# Side chains at the interface of a nanobody and a NUDIX hydrolase

The target is a NUDIX hydrolase from Bacillota.

Target sequence: MTQINFSVKGLIVRNHEFLALHKVSSRCEYFDLPGGKMKQNESAEETLRREILEETSLLVRPIRLLHQWDFINDDYLIMGVIYLCEIIEGEIKLSNEHDYYEWLPLNEDSIPLLTPSLAQSISHLNFEKI

Starting nanobody, numbered sequentially along the chain: AVQLQASGGGFVQPGGSLRLSCAASGFTISTYVMGWFRQAPGKEREFVSAILIQLDLTYYADSVKGRFTISRDNSKNTVYLQMNSLRAEDTATYYCAAVDVGDSGNGNKTYWGQGTQVTVSS

Predicted complex (target, then binder):
């Protein structure tokens, strides 16, 4: 049965790299972007600030919508948005949902390291214009 | 109780148009992802279109892009699917769906309406 999921993700960019997180529950080495699901009466920007602070202890400023995306496989329809974010302040301290992070190069070489749904979506971005 | 009532189906010739409506009750659509799916006899249900109402963002399956348009009227708590340039392969039962984006920690819950039949035939 197809499940529908929606999420808001942040592409946090620093020094031509972006922040990628690995979930404790994942048996694969794939990375995900920080973010999560909106709460009722919460904007996408409010969601990003809340989720990223919870997950990483970083205060970020969402800059602009980069991409709306969807991914369909046999079990899921995943829909979402990706926002460009910059760090206002803070040092990364992960919540217990994630066990490690990496700053990945902001280019096509990083795409295979991401979860399949995110990799497909991100491949449409023009990294040079970020 | 969440209820979705889909309507507007019918018979149409290839190249024709139909407009489907999905009236929602028991919740306010503004906080939901509203969508359309379809199922032809003997086939699996497939995604057609969705709208994230809070951000006014629309999503379309490749097979309908450019021909179908999803829209909403929040004052009537209703979403629409305008189907233009209809083809025989668009024949299906069309279902409206609502996904609550407010996360309770165990994944999003999807609500389904009863379908409305669209038949495109010479």
């Amino acid at each position: 049965m197809t499940q529908i999921n929606f999420s808001v993700k942040g592409l946090i960019v620093r020094n031509h790299e972006f922040l990628a997180l690995h979930k404790v529950s994942s048996r694969c080495e794939y990375f995900d972007l920080p973010g999560g699901k909106m709460k009722q009466n919460e904007s996408a920007e409010e969601t990003l600030r809340r989720e990223i602070l919870e997950e990483t202890s970083l205060l970020v400023r969402p800059i602009r919508l980069l991409h709306q995306w969807d991914f369909i496989n046999d079990d899921y329809l995943i829909m979402g948005v990706i926002y460009l974010c910059e760090i206002i302040e803070g040092e990364i301290k992960l919540s217990n949902e994630h066990d490690y992070y990496e700053w990945l190069p902001l280019n096509e070489d990083s795409i295979p390291l991401l979860t399949p749904s995110l990799a497909q979506s991100i491949s449409h971005l023009n990294f040079e214009k970020i | 109780a969440v209820q979705l009532q889909a309507s507007g189906g019918g018979f149409v010739q290839p190249g024709g148009s139909l407009r489907l409506s999905c009236a929602a009750s028991g919740f306010t659509i503004s906080t939901y992802v509203m969508g359309w799916f379809r199922q032809a006899p003997g086939k699996e249900r497939e995604f057609v279109s969705a709208i994230l109402i809070q951000l006014d963002l629309t999503y379309y399956a490749d097979s309908v892009k450019g021909r179908f348009t999803i829209s909403r009227d929040n004052s009537k708590n209703t979403v629409y699917l305008q189907m233009n340039s209809l083809r025989a392969e668009d024949t299906a039962t069309y279902y409206c769906a609502a996904v609550d984006v407010g996360d309770s920690g165990n994944g999003n819950k999807t609500y389904w309406g009863q379908g409305t039949q669209v038949t495109v035939s010479s």

Nothing here rests on a binding measurement: every structure and every effect is a computed prediction.

## CDR3 and the target's first strand

What happens if an acidic residue in the binder's CDR3 becomes hydrophobic, as in D103I? In the starting design, D103 rests against target K37. The mutation is predicted to impair binding, so the starting design remains the current lead.

The variant cannot be placed reliably on the target, which leaves the isoleucine's contacts unknown. A reasonable inference is that a carboxylate suits the neighbourhood of a positively charged lysine better than a branched hydrocarbon does.

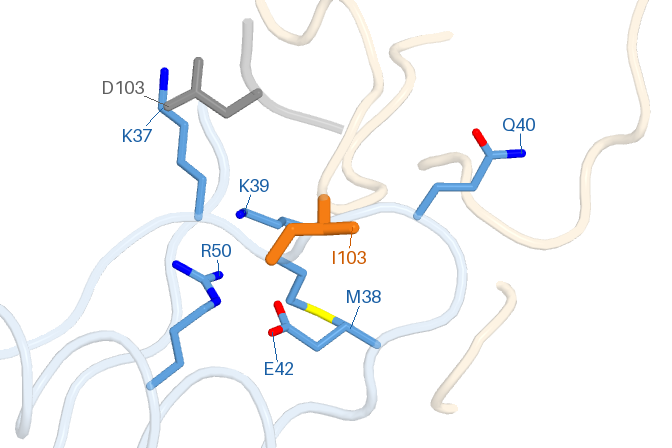
D103I, with the variant laid onto the earlier design's pose, showing the old side chain in gray, the new one in orange and target residues including K37, M38 and K39 in blue. In every panel, a dashed line is a polar contact in that particular model; the text follows the consensus of the predictions, so the two can differ.

Does it matter if an amide reaches a little farther, as in N108Q? Binder N108 lies against target K37 and forms a hydrogen bond with it. The change is predicted to be neutral, and the current lead keeps asparagine.

Q108 still touches K37, but it also meets target N5 and F6, and its hydrogen bond goes to the backbone of F6. The extra methylene seems to trade one polar interaction for another of similar worth.

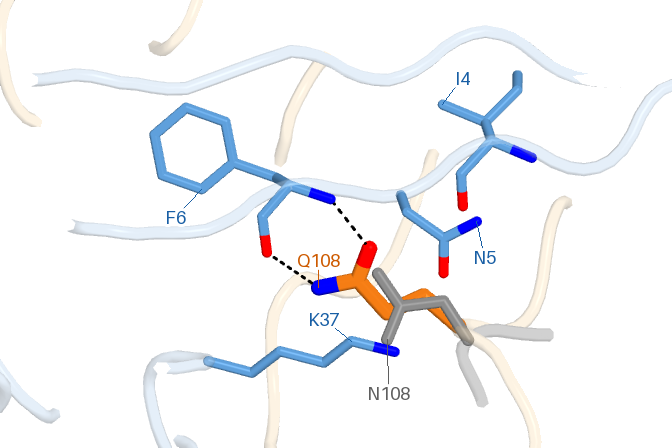
N108Q beside target I4, N5, F6 and K37.

And what does an extra carbon do on a hydrophobic side chain, in V101I? Binder V101, also in CDR3, sits against the ring of target F6. Isoleucine is predicted to be tolerated, with no clear gain, and it is not carried forward.

I101 keeps the contact with F6, reaches target M38 and forms a hydrogen bond between its own backbone and that of M38. These added contacts leave the outcome about the same, a reminder that touching more of the target need not make a better design.

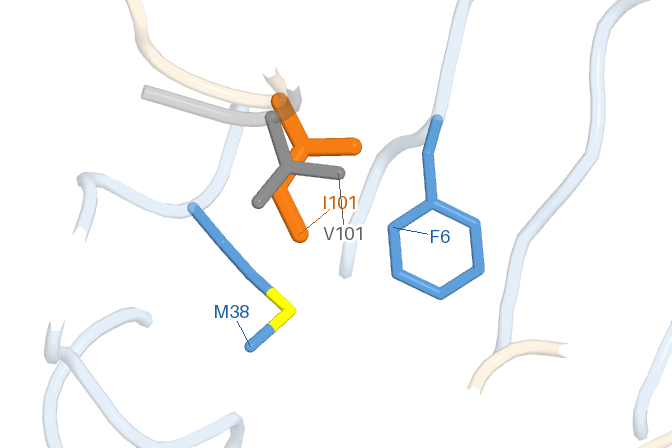
V101I next to target F6 and M38.

How much can a residue at the fringe of the interface matter, as with T110K? Binder T110, late in CDR3, only grazes target I4. With lysine there the modelled interaction gets weaker, and threonine stays.

No dependable bound arrangement emerges, and the faint original contact does little to explain the loss. Threonine may support the shape of the loop, or a long, charged side chain may be awkward so near I4.

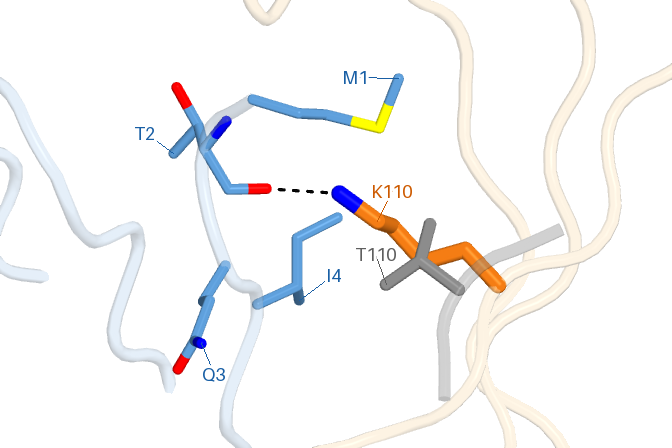
T110K with target M1, T2, Q3 and I4.

## CDR2, CDR1 and the target's hydrophobic face

What would a negative charge do in CDR2, through L55E? Binder L55 touches A44, which lies in a helix of the target. This mutation is expected to hurt, and the current lead is unchanged.

The prediction gives no trustworthy position for the variant. An alanine side chain offers only a methyl group, so a glutamate beside it would probably give up some of its surrounding water without finding a charged partner in return.

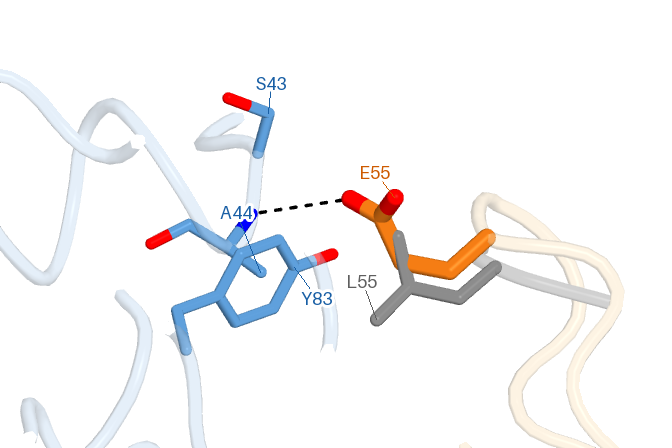
L55E near target S43, A44 and Y83.

Two residues along, what follows from exchanging leucine for a polar ring in L57H? Binder L57 leans on target L65, one leucine against another. Histidine is predicted to be severely damaging, and it is set aside.

Here too the bound structure is too uncertain to read. Histidine is flatter and more polar than leucine, and its nitrogens need hydrogen-bonding partners, so it may be a poor match for a place occupied by an aliphatic side chain.

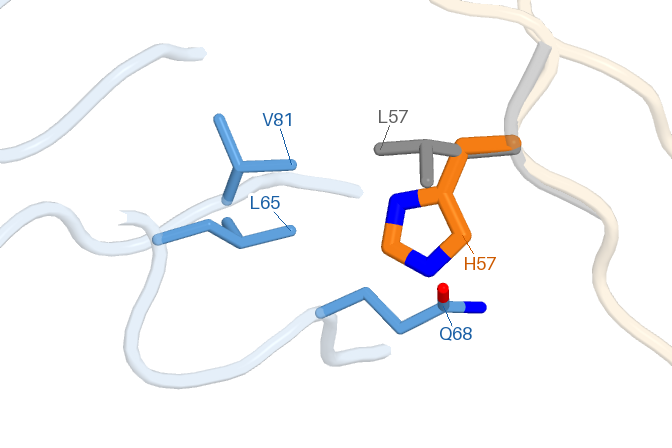
L57H, with the variant laid onto the earlier design's pose, among target L65, Q68 and V81.

What about a longer aliphatic side chain in CDR1, with V33L? Binder V33 contacts F6 and M79, both on strands of the target. The mutation is predicted to be beneficial, and this variant becomes the current lead.

Curiously, L33 itself only brushes target I4 and M79, while the binder's framework residue F47 gains a contact with M79. The leucine's own contacts therefore do not explain the result. The benefit may be indirect, coming from the way neighbouring binder residues settle around the methionine.

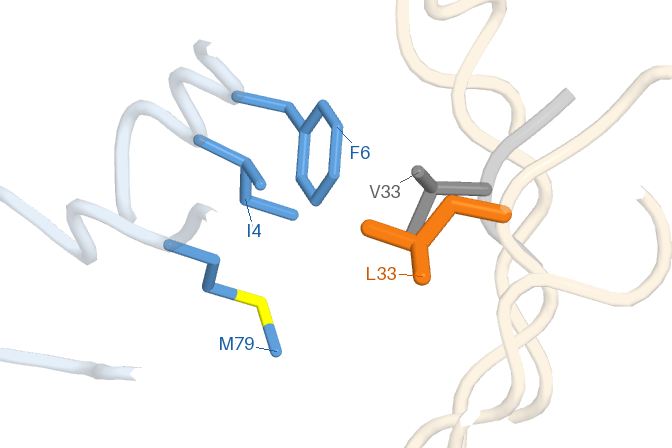
V33L facing target I4, F6 and M79.

With L33 in place, how does position 57 respond to a small amide, in L57N? In the current lead, binder L57 touches both L65 and Q68 of the target. The modelled interaction gets much weaker, so leucine is retained.

The variant has no reliable placement from which to read contacts. Asparagine is roughly leucine's shape but far more polar, so, taken together with histidine, it suggests that hydrophobic character matters at this position.

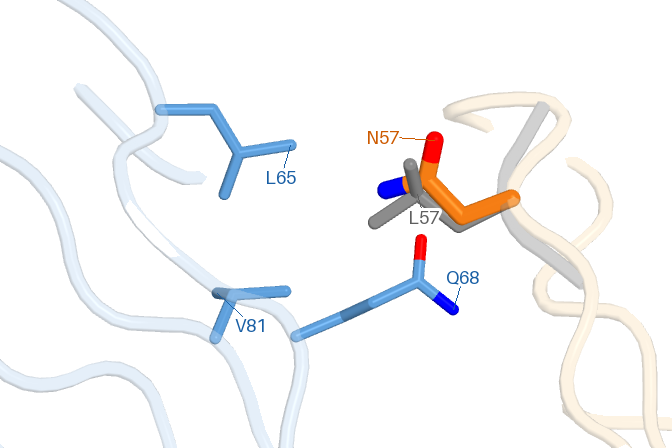
L57N, with the variant laid onto the earlier design's pose, beside target L65, Q68 and V81.

## Binder position 55 and the helix at target A44

What if position 55 carries a large aromatic side chain, as in L55W? The binder's leucine has just A44 as its partner on the target. Tryptophan is predicted to improve binding greatly, and the current lead now carries V33L+L55W.

W55 spreads across target F6, V8, M38, S43 and A44, and it forms a hydrogen bond with the backbone of E42. Nearby, binder T31 comes against target Q40, and binder Q54 meets target N41 and bonds to its backbone, although binder L57 loses touch with target L65. The likely explanation is that the indole fills a hollow between strand, loop and helix that leucine leaves largely empty, supplying both a broad nonpolar face and an NH donor.

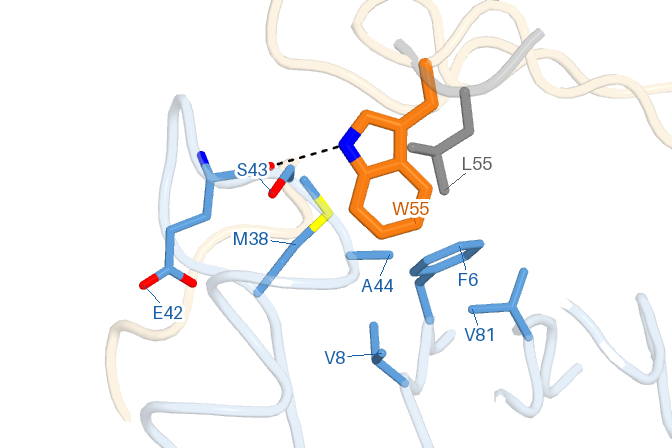
L55W surrounded by target F6, V8, M38, E42, S43, A44 and V81.

How does another long hydrogen-bond donor compare, in W55R? Binder W55 spans the target from F6 and V8 to M38, S43 and A44, with its bond to the E42 backbone. Arginine is predicted to be strongly deleterious, and tryptophan stays.

No convincing complex is obtained for this variant. Arginine has length and a flat end group, but it would bring a charge into largely nonpolar surroundings. Glutamate also fares poorly here, which suggests that charge of either sign is unwelcome.

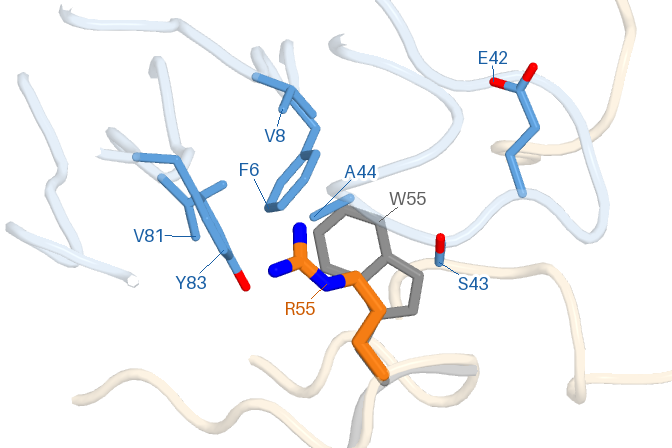
W55R, with the variant laid onto the earlier design's pose, near target residues including F6, V8, E42 and A44.

Suppose the residue stays aromatic and uncharged: what does W55Y do? The starting point is again the binder's indole, lying against target F6, V8, M38, S43 and A44 and bonded to the backbone of E42. Tyrosine is expected to hurt badly, and the current lead stands.

Y55 touches only A44 and forms a hydrogen bond with that residue's backbone. Binder T31 and Q54 lose their hold on target Q40 and N41, while binder L57 regains target L65 and binder N108 bonds to the backbone of target F6. Aromatic character alone appears insufficient; the size of the fused rings and the placement of their NH probably both count.

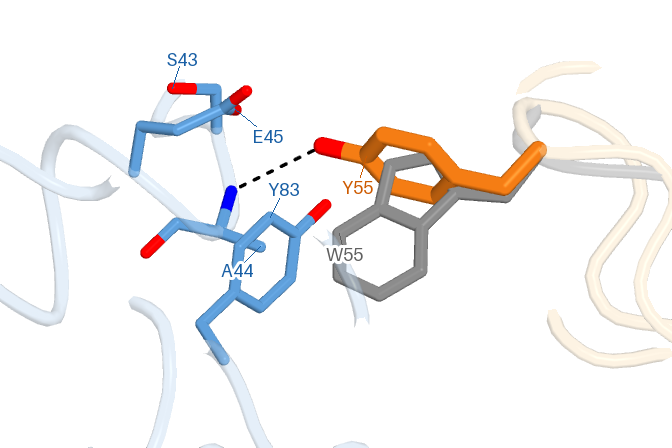
W55Y, with the old binder laid onto the new pose, alongside target S43, A44, E45 and Y83.

## Binder position 59 and the strands around target M79

What comes of placing a positive charge beside a target aspartate, with Y59K? Binder Y59, in CDR2, lies across target F6, Q68, D70 and M79 and forms a hydrogen bond with the backbone of G80. The mutation is predicted to impair binding and is not kept.

K59 does form a salt bridge with D70, and it touches target I72 and M79, but the bond to G80 is gone and the binder shifts. Binder L33, F37 and L52 gain contacts with target I4, T2 and M79, respectively. Meanwhile binder F47 and A50 come away from M79, and binder T31 from target Q40. The charge pair apparently cannot repay the loss of the ring and the arrangement around it.

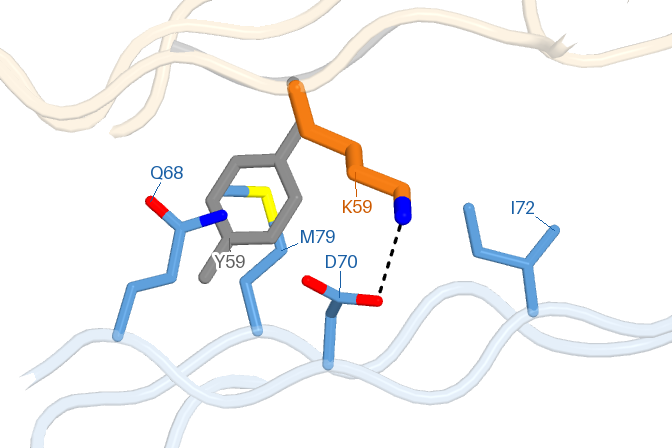
Y59K, with the old binder laid onto the new pose, against target Q68, D70, I72 and M79.

What if the hydroxyl sits on a short side chain instead, as in Y59T? The binder's tyrosine reaches the target's G80 backbone while covering F6, Q68, D70 and M79. Threonine is predicted to be deleterious, so Y59 remains.

T59 keeps only the contact with M79, its hydroxyl presumably too far from G80 to bond. Both substitutions at this position point to the value of a broad, rigid ring that holds a polar group at a distance from the main chain.

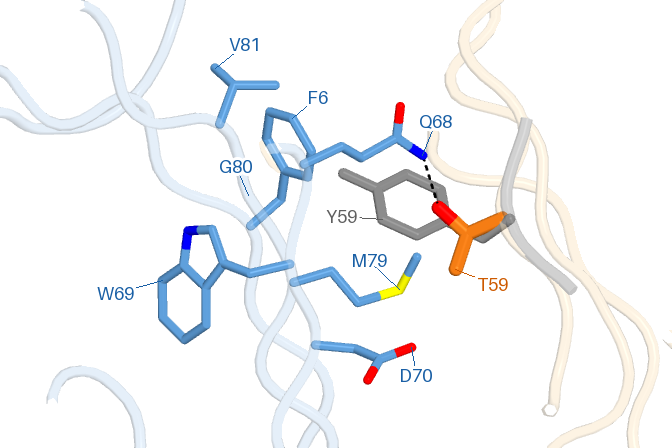
Y59T with target residues including F6, Q68, D70, M79 and G80.

## The middle of CDR3, near target Q3 and K37

Back in CDR3, what is the effect of a smaller polar residue, in N108S? Binder N108 forms a hydrogen bond with target K37 in the current lead. The modelled interaction gets weaker with serine, and asparagine is kept.

S108 makes only a glancing contact with target Q3 and no longer bonds to K37. Since glutamine is tolerated in the starting design, the position may need a polar side chain long enough to reach a partner, whether K37 or the nearby target backbone.

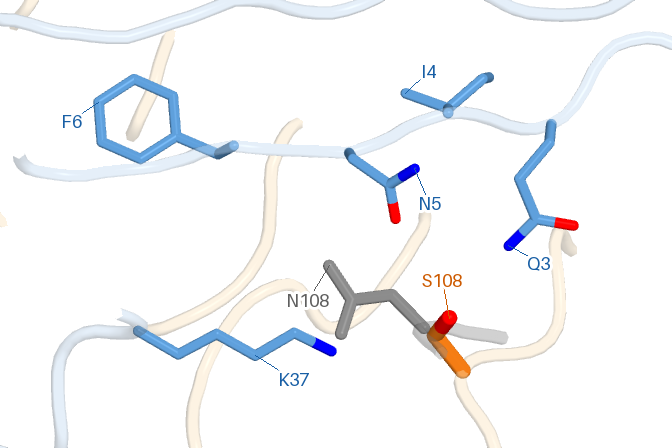
N108S next to target Q3, I4, N5, F6 and K37.

What happens when the most flexible residue gives way to the most constrained, in G107P? Binder G107 has only a faint contact with target K37. Proline is predicted to be advantageous, and the current lead becomes V33L+L55W+G107P.

P107 rests on target Q3, and new hydrogen bonds appear around it. The backbone of binder G105 bonds to target K37, binder N106 bonds to target N5, and binder N108 pairs backbone to backbone with target I4. In exchange, binder D103 loses its contact with K37 and its backbone bond to target M38, and binder Q54 no longer lies against target N41. Proline plausibly steadies the loop in a shape that runs along the target's first strand.

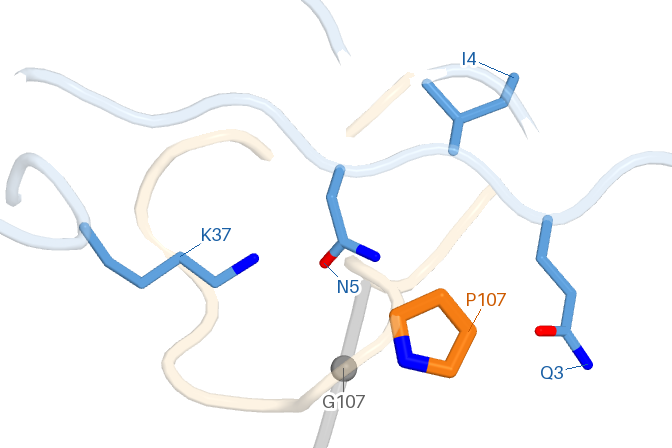
G107P beside target Q3, I4, N5 and K37.

How does this loop take a bulky aromatic residue, with S104W? Binder S104 is only just in touch with target K37. The mutation is predicted to be highly damaging, and serine stays.

W104 lies against target N5, F6 and K37. Binder L33 and P107 gain contacts with target M79 and M1, respectively, and binder G105 gains a backbone bond with target I4. However, binder F47 and A50 leave M79, and binder V101 leaves F6. The tryptophan seems to win its place at the expense of more valuable hydrophobic packing in the centre of the interface.

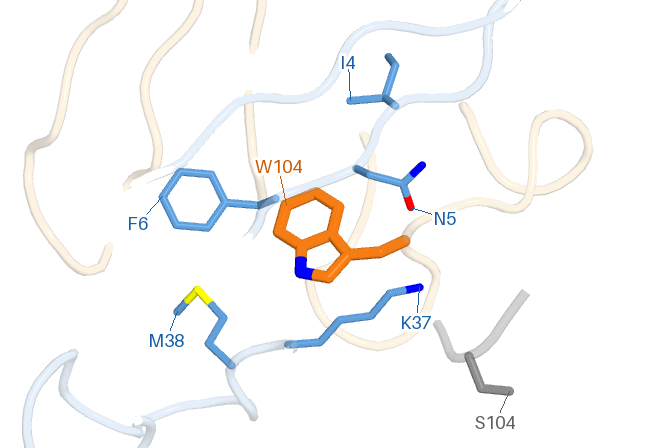
S104W, with the old binder laid onto the new pose, among target I4, N5, F6, K37 and M38.

## Binder position 57 and target Q68

What does a larger ring with a hydroxyl do in CDR2, in L57Y? In the current lead, binder L57 rests against target Q68. Tyrosine is predicted to impair binding sharply, and it is not carried forward.

Y57 keeps the contact with Q68, adds target V81 and forms a hydrogen bond with target Y83. But binder W55 loses its contacts with target F6 and A44, along with its bond to the E42 backbone, so the tyrosine probably unsettles its neighbour. Histidine and asparagine fare badly here even without W55, which suggests a broader preference for a nonpolar side chain of moderate size.

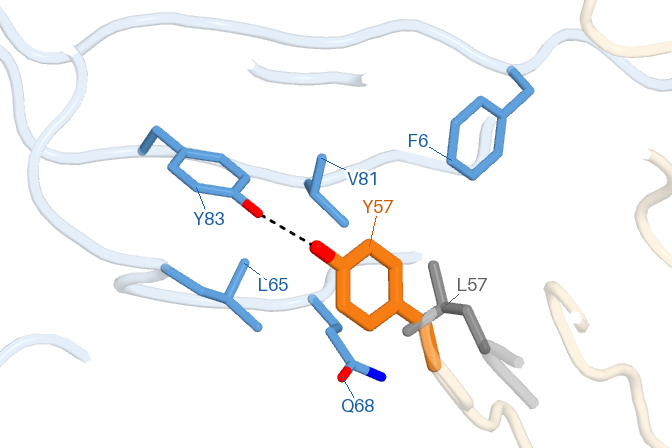
L57Y with target F6, L65, Q68, V81 and Y83.

## The whole interface

The best design overall is V33L+L55W+G107P. Its modelled interaction is much stronger than that of the starting design, and its interface is predicted with confidence.

Final nanobody sequence: AVQLQASGGGFVQPGGSLRLSCAASGFTISTYLMGWFRQAPGKEREFVSAILIQWDLTYYADSVKGRFTISRDNSKNTVYLQMNSLRAEDTATYYCAAVDVGDSGNPNKTYWGQGTQVTVSS

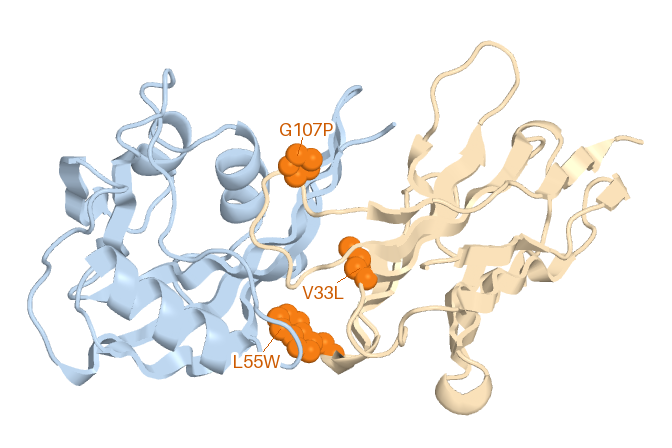
The whole final complex, with the target in pale blue, the binder in pale orange and the side chains that differ from the start as orange spheres.

What, then, does this target want from a binder? The predictions favor hydrophobic cover for its strands, especially I4, F6, L77 and M79, supplied by binder F37, F47, A50, L52, V99 and V101. In CDR2 they favor tryptophan at 55, bridging target F6, M38 and A44 and bonding to the E42 backbone. They also favor leucine at 57 beside target Q68, and tyrosine at 59, reaching over M79 to the G80 backbone. In CDR1, leucine is preferred to valine at 33, perhaps indirectly.

In CDR3, the predictions favor proline at 107 and an amide at 108, with hydrogen bonds from the loop to the target's first strand and K37. Either valine or isoleucine serves at 101 in the starting design.

They argue against charge at binder positions 55 and 59, tyrosine at 55, polar or aromatic replacements at 57, and short side chains at 59 and 108. Isoleucine at 103, tryptophan at 104 and lysine at 110 are also disfavored. Above all, they favor keeping the packing around target F6 and M79 intact, since even a new salt bridge or hydrogen bond may not make up for disturbing it.